Design review of a minibinder against GrpE

The target is protein GrpE from Lachnospiraceae: MKKKKTTMFDMGARSMAEKLLPVVDNFERAMLAAPADGEGKAFAEGITMIYNQMTKTLEDLGVKAIDCVGKEFDPNFHNAVMHIEDENLGENVVAEELLKGYMYKDTVLRHSMVKVAN

The starting design is a helical minibinder of 71 residues: SEAEKLLEELYELYKEAKKMAGKDDEKEMKKIEKFFEKAKKEGPDSSFIAMMKMALKILKLFKKLKKKAEQ

Backbone model:
Amino acid sequence: MKKKKTTMFDMGARSMAEKLLPVVDNFERAMLAAPADGEGKAFAEGITMIYNQMTKTLEDLGVKAIDCVGKEFDPNFHNAVMHIEDENLGENVVAEELLKGYMYKDTVLRHSMVKVAN
Amino acid sequence: SEAEKLLEELYELYKEAKKMAGKDDEKEMKKIEKFFEKAKKEGPDSSFIAMMKMALKILKLFKKLKKKAEQ
Repeated sequence: MKKKKTTMFDMGARSMAEKLLPVVDNFERAMLAAPADGEGKAFAEGITMIYNQMTKTLEDLGVKAIDCVGKEFDPNFHNAVMHIEDENLGENVVAEELLKGYMYKDTVLRHSMVKVAN
Repeated sequence: SEAEKLLEELYELYKEAKKMAGKDDEKEMKKIEKFFEKAKKEGPDSSFIAMMKMALKILKLFKKLKKKAEQ
């Protein structure tokens, strides 16, 4: 099958997505720190709207977050940086997402950083 | 500073999108380039909202260019 400009675009899309992830992480931090009430509420809502448009645009490009919390730990998709014991969770389960991982189509763009329950 | 790092990351993102741009995209690209020229001349804009809006604009440009290439 011949290489086409589409294949070059897919490689460019992956590279672009990799460079964008730190920006998305900054948005997520801003959303978590934003006040729910008061004068800062409109600012927080503006950040959220931009973030939602960004993540939807990323999804349309084939960049999707890895859904990891509550799932079995899988080193193909997750990096375990902490292990904890939790009676309410099964063995080898992702207890917490510390850094959001992403897929580009069928490949891992960035692994999730997670806490794993043993 | 963190604002300077974010501005550098946005510029690298723009450069990737620019590689794919055609003449139809010149007006949009000029707006983006004006943002970076202002930031370079006056120092990084500390407005987080402005940087977020620029990041979204660049991402939407890339999506548009990818669609055009797939036609």

The site is a long, mostly hydrophobic stretch of the target's helices. It runs from F9 and L61 at one end, through M16, L20 and M54, to F27, F43 and I47 at the other, with polar K19, Q53 and D60 alongside. The binder lays its third helix along this stretch, and its first helix adds contacts from target F9 to V23. All structures and outcomes described here are computed predictions that no experiment has verified.

Trial 1 makes K66R and K68M in the starting design, and there is reason to expect that the pair weakens binding. Binder K66 lies against target F9 and L61, near the like charge of target K105, while binder K68 has no stable contact. The variant cannot be placed reliably on the target, so neither change can be singled out.

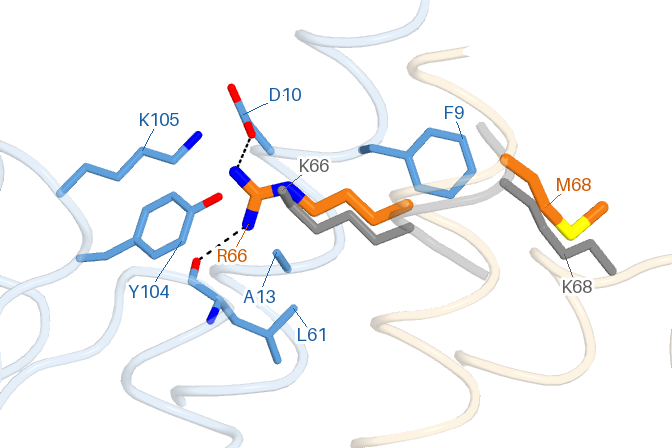
K66R and K68M with target F9, L61 and K105, with old side chains in gray, new ones in orange and target residues in blue. The close-ups each come from a single predicted structure, whose polar contacts are dashed; only those that persist from model to model count as bonds in the text.

Trial 2 combines L6Q and L59V, and the variant's predicted binding surpasses that of the running best. Binder position 6 trades contact with target V23 for N26, a suitably polar partner for glutamine. The shorter valine at 59 keeps target L20, M54, T57 and L58 but gives up L61, and binder F62 loses target A13 and L61. These contacts do not clearly explain the gain or show which change supplies it. Both are carried forward.

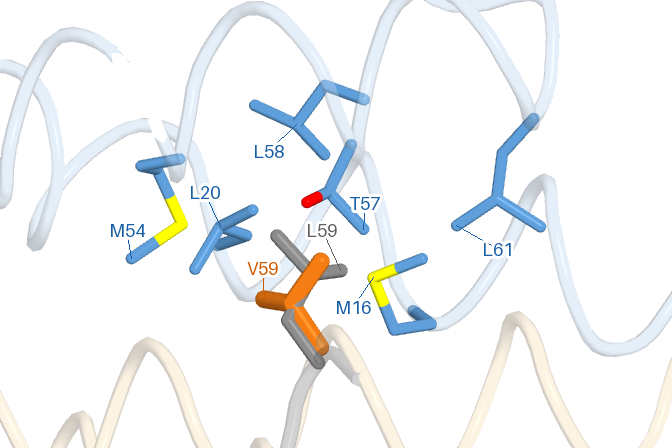
L59V among target M16, L20, M54, T57, L58 and L61.

Trial 3 places A55L in the running best, which shifts modelled binding unfavorably. The alanine, in the binder's third helix, rests against target F27. With leucine there, no dependable bound arrangement emerges. A hydrophobic side chain suits this neighbor chemically, so the likely problem is lack of room.

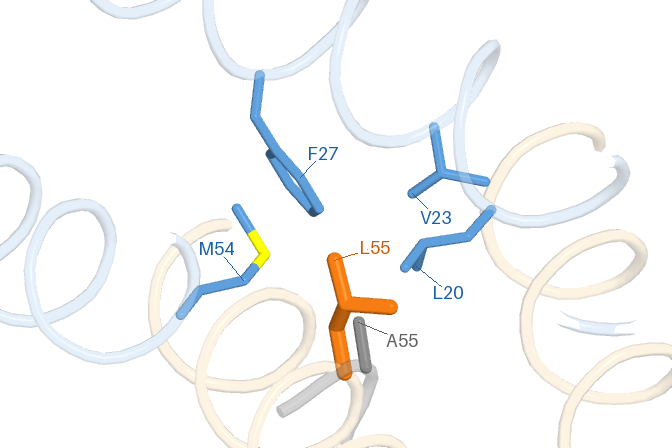
A55L with target L20, V23, F27 and M54.

In trial 4, F62L yields a binder expected to grip the target far less firmly than the running best. Binder F62 lies against target M16, and the leucine variant has no well-defined position on the target. Leucine keeps the hydrophobic character, which suggests that the reach or flat face of the ring matters.

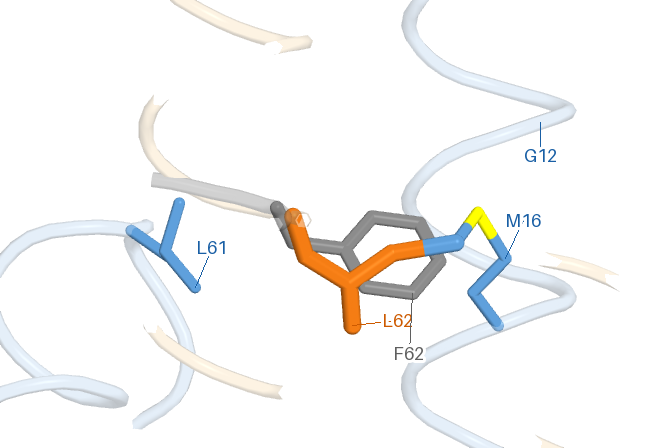
F62L beside target G12, M16 and L61.

Trial 5 pairs E16D with K63R, and there is reason to expect weaker binding. Aspartate at binder position 16 keeps the salt bridge to target K19 but loses the longer glutamate's packing against target M16 and K19. Arginine at 63 reproduces the lysine's contacts with target T57, D60 and L61, including the salt bridge to D60. Binder Q71 also gains a backbone hydrogen bond to target K2. The lost packing is a plausible cost, though it is not tested alone.

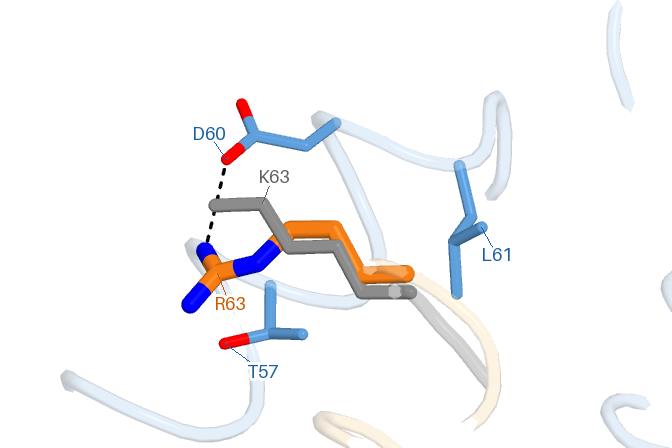
K63R with target T57, D60 and L61.

Trial 6 brings together E9F, V59A and F62L, and computed binding trails that of the running best by a wide margin. Binder E9 only grazes the target, whereas V59 sits among target L20, M54, T57 and L58, and F62 meets target M16. The variant finds no reliable fit. Alanine could leave a hollow at 59, but F62L was very costly by itself, so the other changes cannot be judged.

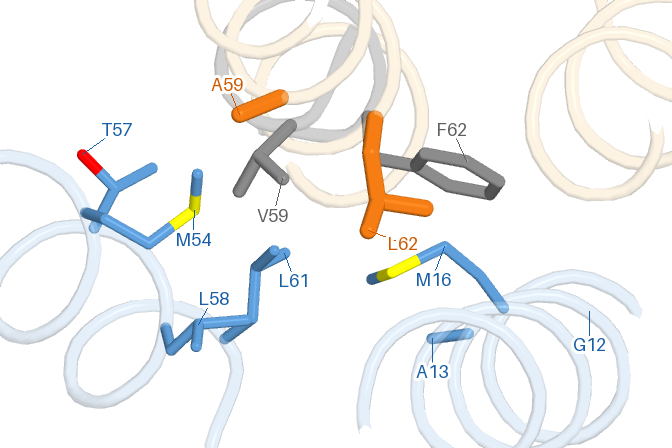
V59A and F62L near target M16, M54, L58 and L61, with the variant laid onto the earlier design's pose.

Trial 7 puts F62Y into the running best and shifts predicted binding favorably. Where phenylalanine meets only target M16, tyrosine also reaches F9, A13 and L61. Elsewhere, contact with target N26 passes from binder Q6 to F48, and binder A55 leaves target F27. Taken with the leucine result, this suggests that position 62 benefits from a broad aromatic side chain spanning the patch. No hydrogen bond to the target is seen for the new hydroxyl. F62Y is carried forward.

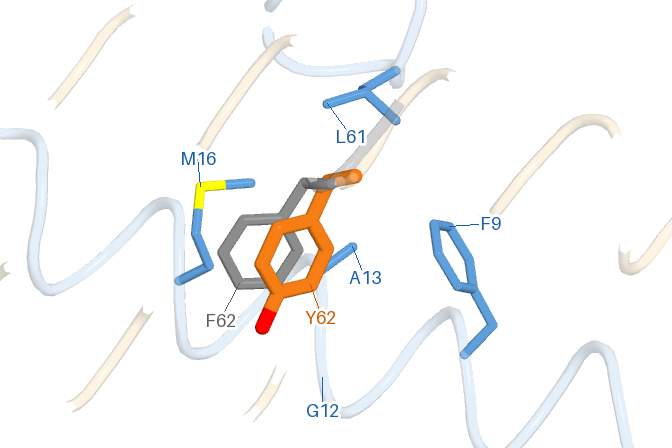
F62Y with target F9, G12, A13, M16 and L61.

In trial 8, L13W gives a binder predicted to hold the target much less firmly than the running best. Binder L13, on the first helix, fits against target M16, K19 and L20. The tryptophan variant cannot be positioned with confidence, probably because its double ring is too large for the space between the helices.

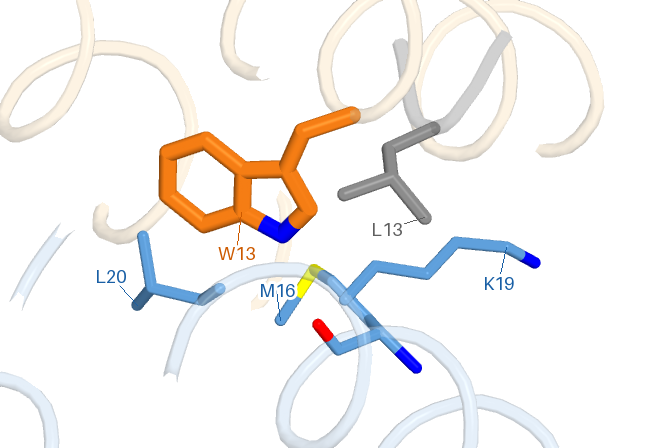
L13W against target M16, K19 and L20.

Trial 9 makes L13V and K63V, which are expected to leave binding neither stronger nor weaker. Valine at 13 keeps target M16 and K19 but loses L20. Valine at 63 exchanges target T57 and the D60 salt bridge for contact with L61. Binder M52 and V59 gain target Y51 and M54 respectively, while binder F48 loses target N26 and binder K60 loses its hydrogen bond to target Q53. New packing may offset the lost polar contacts. Neither change is kept.

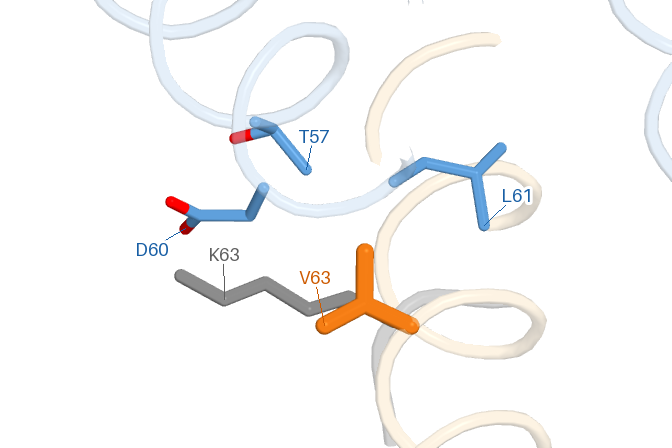
K63V beside target T57, D60 and L61.

Trial 10 combines L56A, L65R and K66L, and predicted binding falls far behind that of the running best. Beforehand, binder L56 contacts target Q53 and M54, and binder L65 contacts target F9. Binder K66 lies along target F9 and L61 and hydrogen-bonds to the D60 backbone. No trustworthy complex emerges for the variant. Each change could contribute, by removing hydrophobic bulk at 56, adding charge beside a phenyl ring at 65, or removing a hydrogen-bond donor at 66.

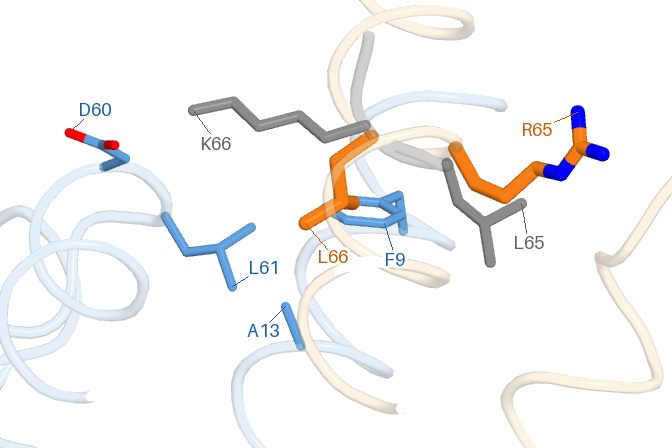
K66L and L65R near target F9, A13, D60 and L61, with the variant overlaid on the earlier design's pose.

Trial 11 introduces S46A, I58V and K66R, which together move modelled binding in a favorable direction. Binder position 46 has no stable contact before or after, and 58 only brushes target M16 in either form. Arginine at 66 keeps the lysine's packing against target F9 and L61 and its bond to the D60 backbone. The new contacts arise elsewhere, between binder M51 and target F27 and between binder A69 and target K5, so the benefit may be indirect. K66R also appeared in trial 1, with another partner and background, and its own effect remains unknown. All three changes are carried forward.

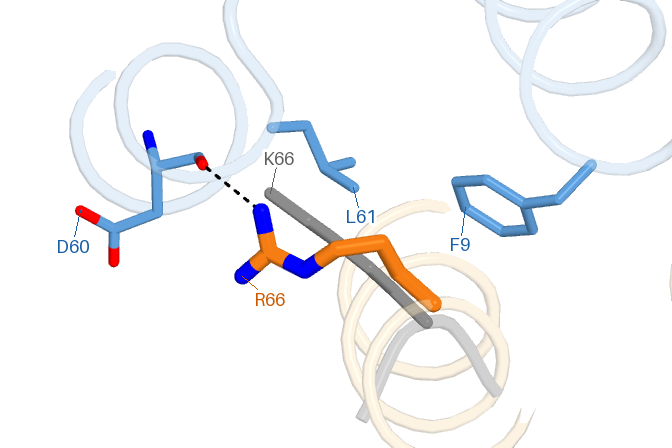
K66R with target F9, D60 and L61.

In trial 12, D24E and K60L yield a binder computed to grip far less firmly than the running best. Position 24, on the binder's second helix, makes no lasting contact either way. Leucine at 60 touches target T57 but cannot form the lysine's hydrogen bond to target Q53. Binder F48 and A55 gain target F27, while binder L65 loses target F9. The missing hydrogen bond may contribute, but it also disappeared in trial 9 without a net penalty, so it is an incomplete explanation.

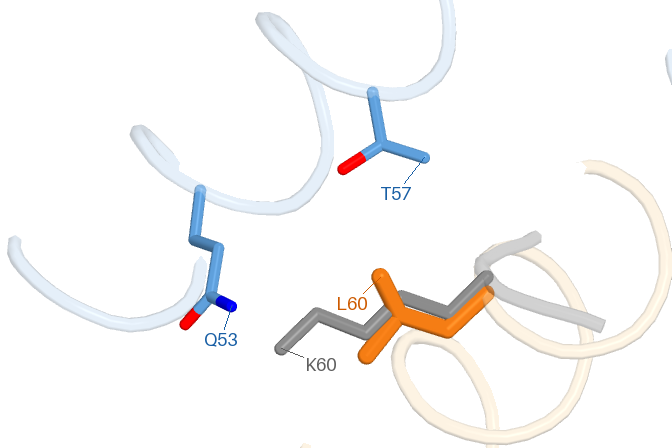
K60L beside target Q53 and T57.

Trial 13 makes E4K and K19R in the binder's first helix, and there is reason to expect much weaker binding. Neither position engages the target steadily, before or after. At a distance, binder R66 moves its hydrogen bond from the backbone of target D60 to that of L61 and comes near target K105, while binder F48 gains target F27. Repulsion between the two positive side chains is possible, but the contacts do not readily explain so large a loss.

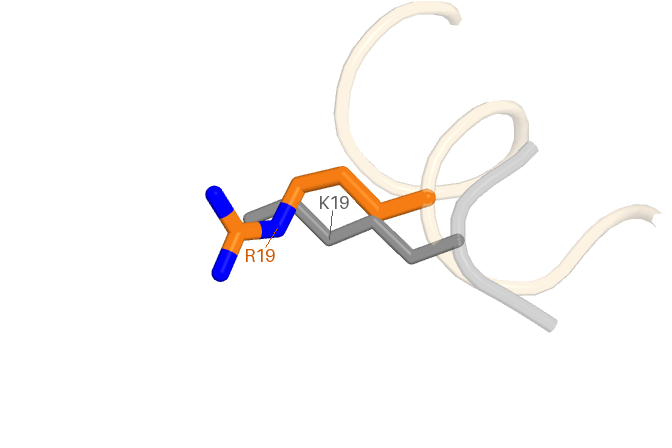
The binder's K19R change, with no target residue close enough to be drawn.

Trial 14 pairs L10V with A21V, and predicted binding resembles that of the running best. Binder L10 rests on target V23, whereas the shorter valine only skims L20 and V23. Position 21, in a binder loop, has no stable contact in either form. Binder L13 gains target L20 and binder F48 gains target F27, while binder M20 loses target F9, so small adjustments may balance out. The running best stays as it is.

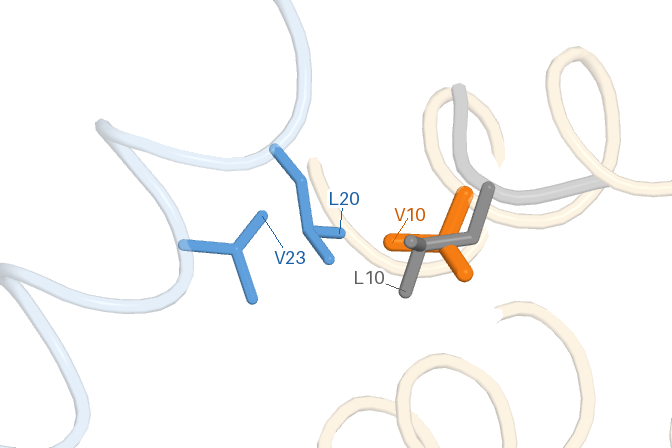
L10V near target L20 and V23.

Trial 15 places D45L in the running best and shifts expected binding unfavorably. The aspartate has no steady partner on the target, while leucine reaches target F43, so an added hydrophobic contact is no guarantee of improvement. Aspartate often stabilizes the beginning of a helix and might do so for the binder's third, but the contacts themselves do not account for the result.

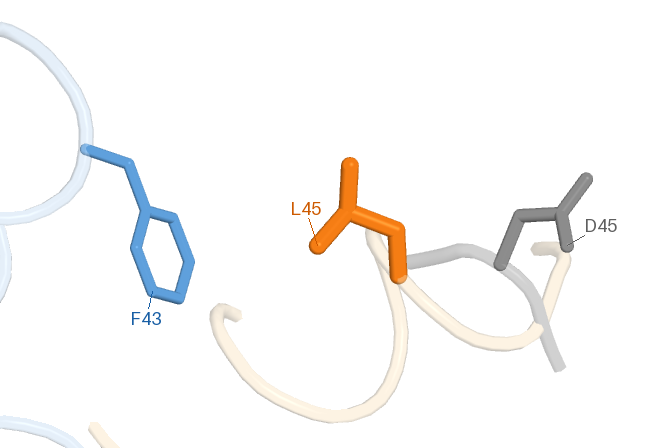
D45L beside target F43.

In trial 16, E70L yields a binder predicted to grip about as firmly as the running best. Both side chains, near the binder's C-terminus, make only glancing contact with target K2 and T6, although binder F48 gains target F27. The position seems too peripheral for this swap to matter, and the change is not kept.

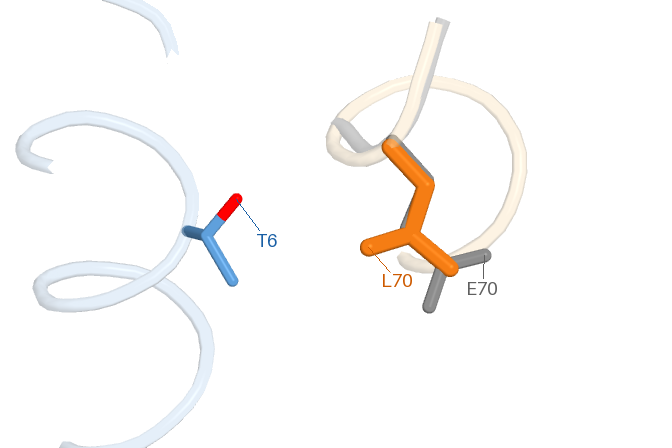
E70L near target T6.

Trial 17 makes E33K and E42G, and binding is expected to be essentially unchanged. Both positions lie on the binder's second helix and lack stable target contacts before and after. Binder Q6 gains a hydrogen bond to the backbone of target P22, with no evident benefit. The charge reversal and the glycine appear tolerated together, but neither is adopted.

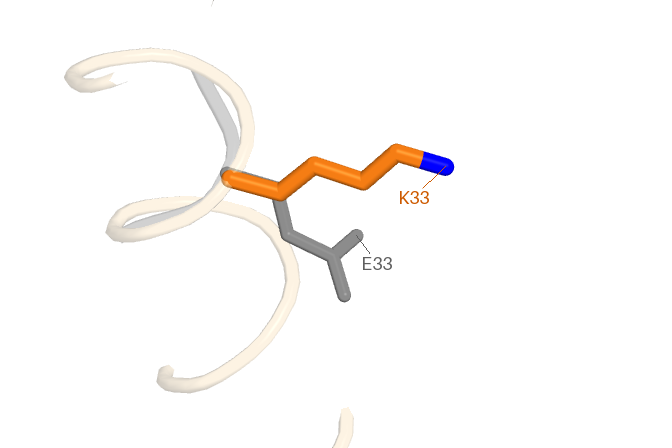
The binder's E33K change, with no target residue near enough to show.

Trial 18 combines M52G, L56Q and R66E, and modelled binding lags far behind that of the running best. Binder M52 ordinarily nestles against target F27, I47 and I50, and binder L56 against target I50, Q53 and M54. Binder R66 covers target F9 and L61 and bonds to the D60 backbone. The variant has no convincing placement. Glycine removes a side chain and tends to loosen a helix, glutamine brings polarity to a largely hydrophobic patch, and glutamate cannot donate arginine's hydrogen bond. Any of these could be responsible.

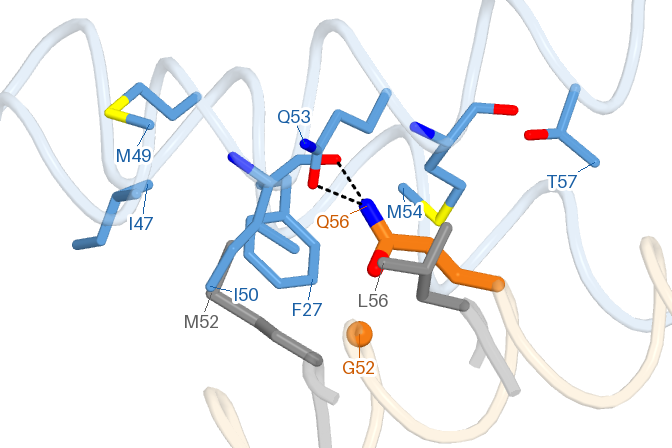
L56Q and M52G with target F27, I47, I50, Q53 and M54.

Trial 19 puts Q6E and F48Y into the running best, and predicted binding shifts sharply for the worse. Glutamate at 6 keeps the contact with target V23 and the hydrogen bond to N26. Tyrosine at 48 keeps target A30 but trades N26 and I47 for F27. Its neighbors rearrange too: binder M52 leaves target I47 and gains V24 and M54, binder I49 picks up target I47, and binder M51 and L56 lose target F27 and I50 respectively. The hydroxyl may unsettle this hydrophobic cluster, though a cost from the new charge at 6 cannot be excluded.

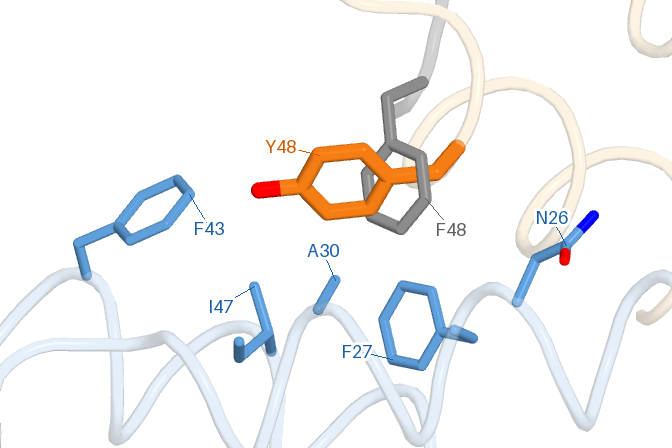
F48Y among target N26, F27, A30, F43 and I47.

The best design overall comes from trial 11 and carries L6Q, S46A, I58V, L59V, F62Y and K66R. It is predicted to bind far better than the starting design, with a confidently modelled interface. Its sequence is: SEAEKQLEELYELYKEAKKMAGKDDEKEMKKIEKFFEKAKKEGPDASFIAMMKMALKVVKLYKKLRKKAEQ

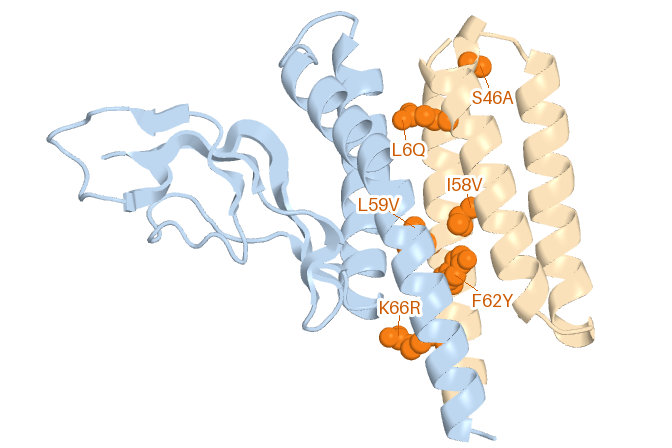
The final complex, with the target in pale blue, the binder in pale orange and the side chains that differ from the start as orange spheres.

The predictions favor a binder whose third helix presents a closely fitted hydrophobic face. Binder F48, I49, M51 and M52 cover the patch around target F27, F43 and I47, and binder L56 and V59 continue along target I50, M54, T57 and L58. The clearest preference is at binder position 62, facing target F9, A13 and M16, where single changes put tyrosine above phenylalanine and leucine far below. Size appears limited elsewhere: alanine is favored over leucine at 55, and leucine strongly over tryptophan at 13.

Around that face, the favored design has L65 against target F9 and long, positively charged side chains at 60, 63 and 66, which reach target Q53, the D60 side chain and the D60 backbone respectively. On the first helix, Q6 hydrogen-bonds to target N26, while binder L10, L13 and M20 add hydrophobic contact. Evidence for the polar positions comes from combined changes, and the salt bridge at 63 appears replaceable. The predictions argue against crowding positions 13 and 55, removing the ring at 62, putting leucine at 45 and, less certainly, stripping hydrophobic bulk from 52 and 56. They also favor caution away from the interface, where changes can lower computed binding sharply without any steady contact with the target.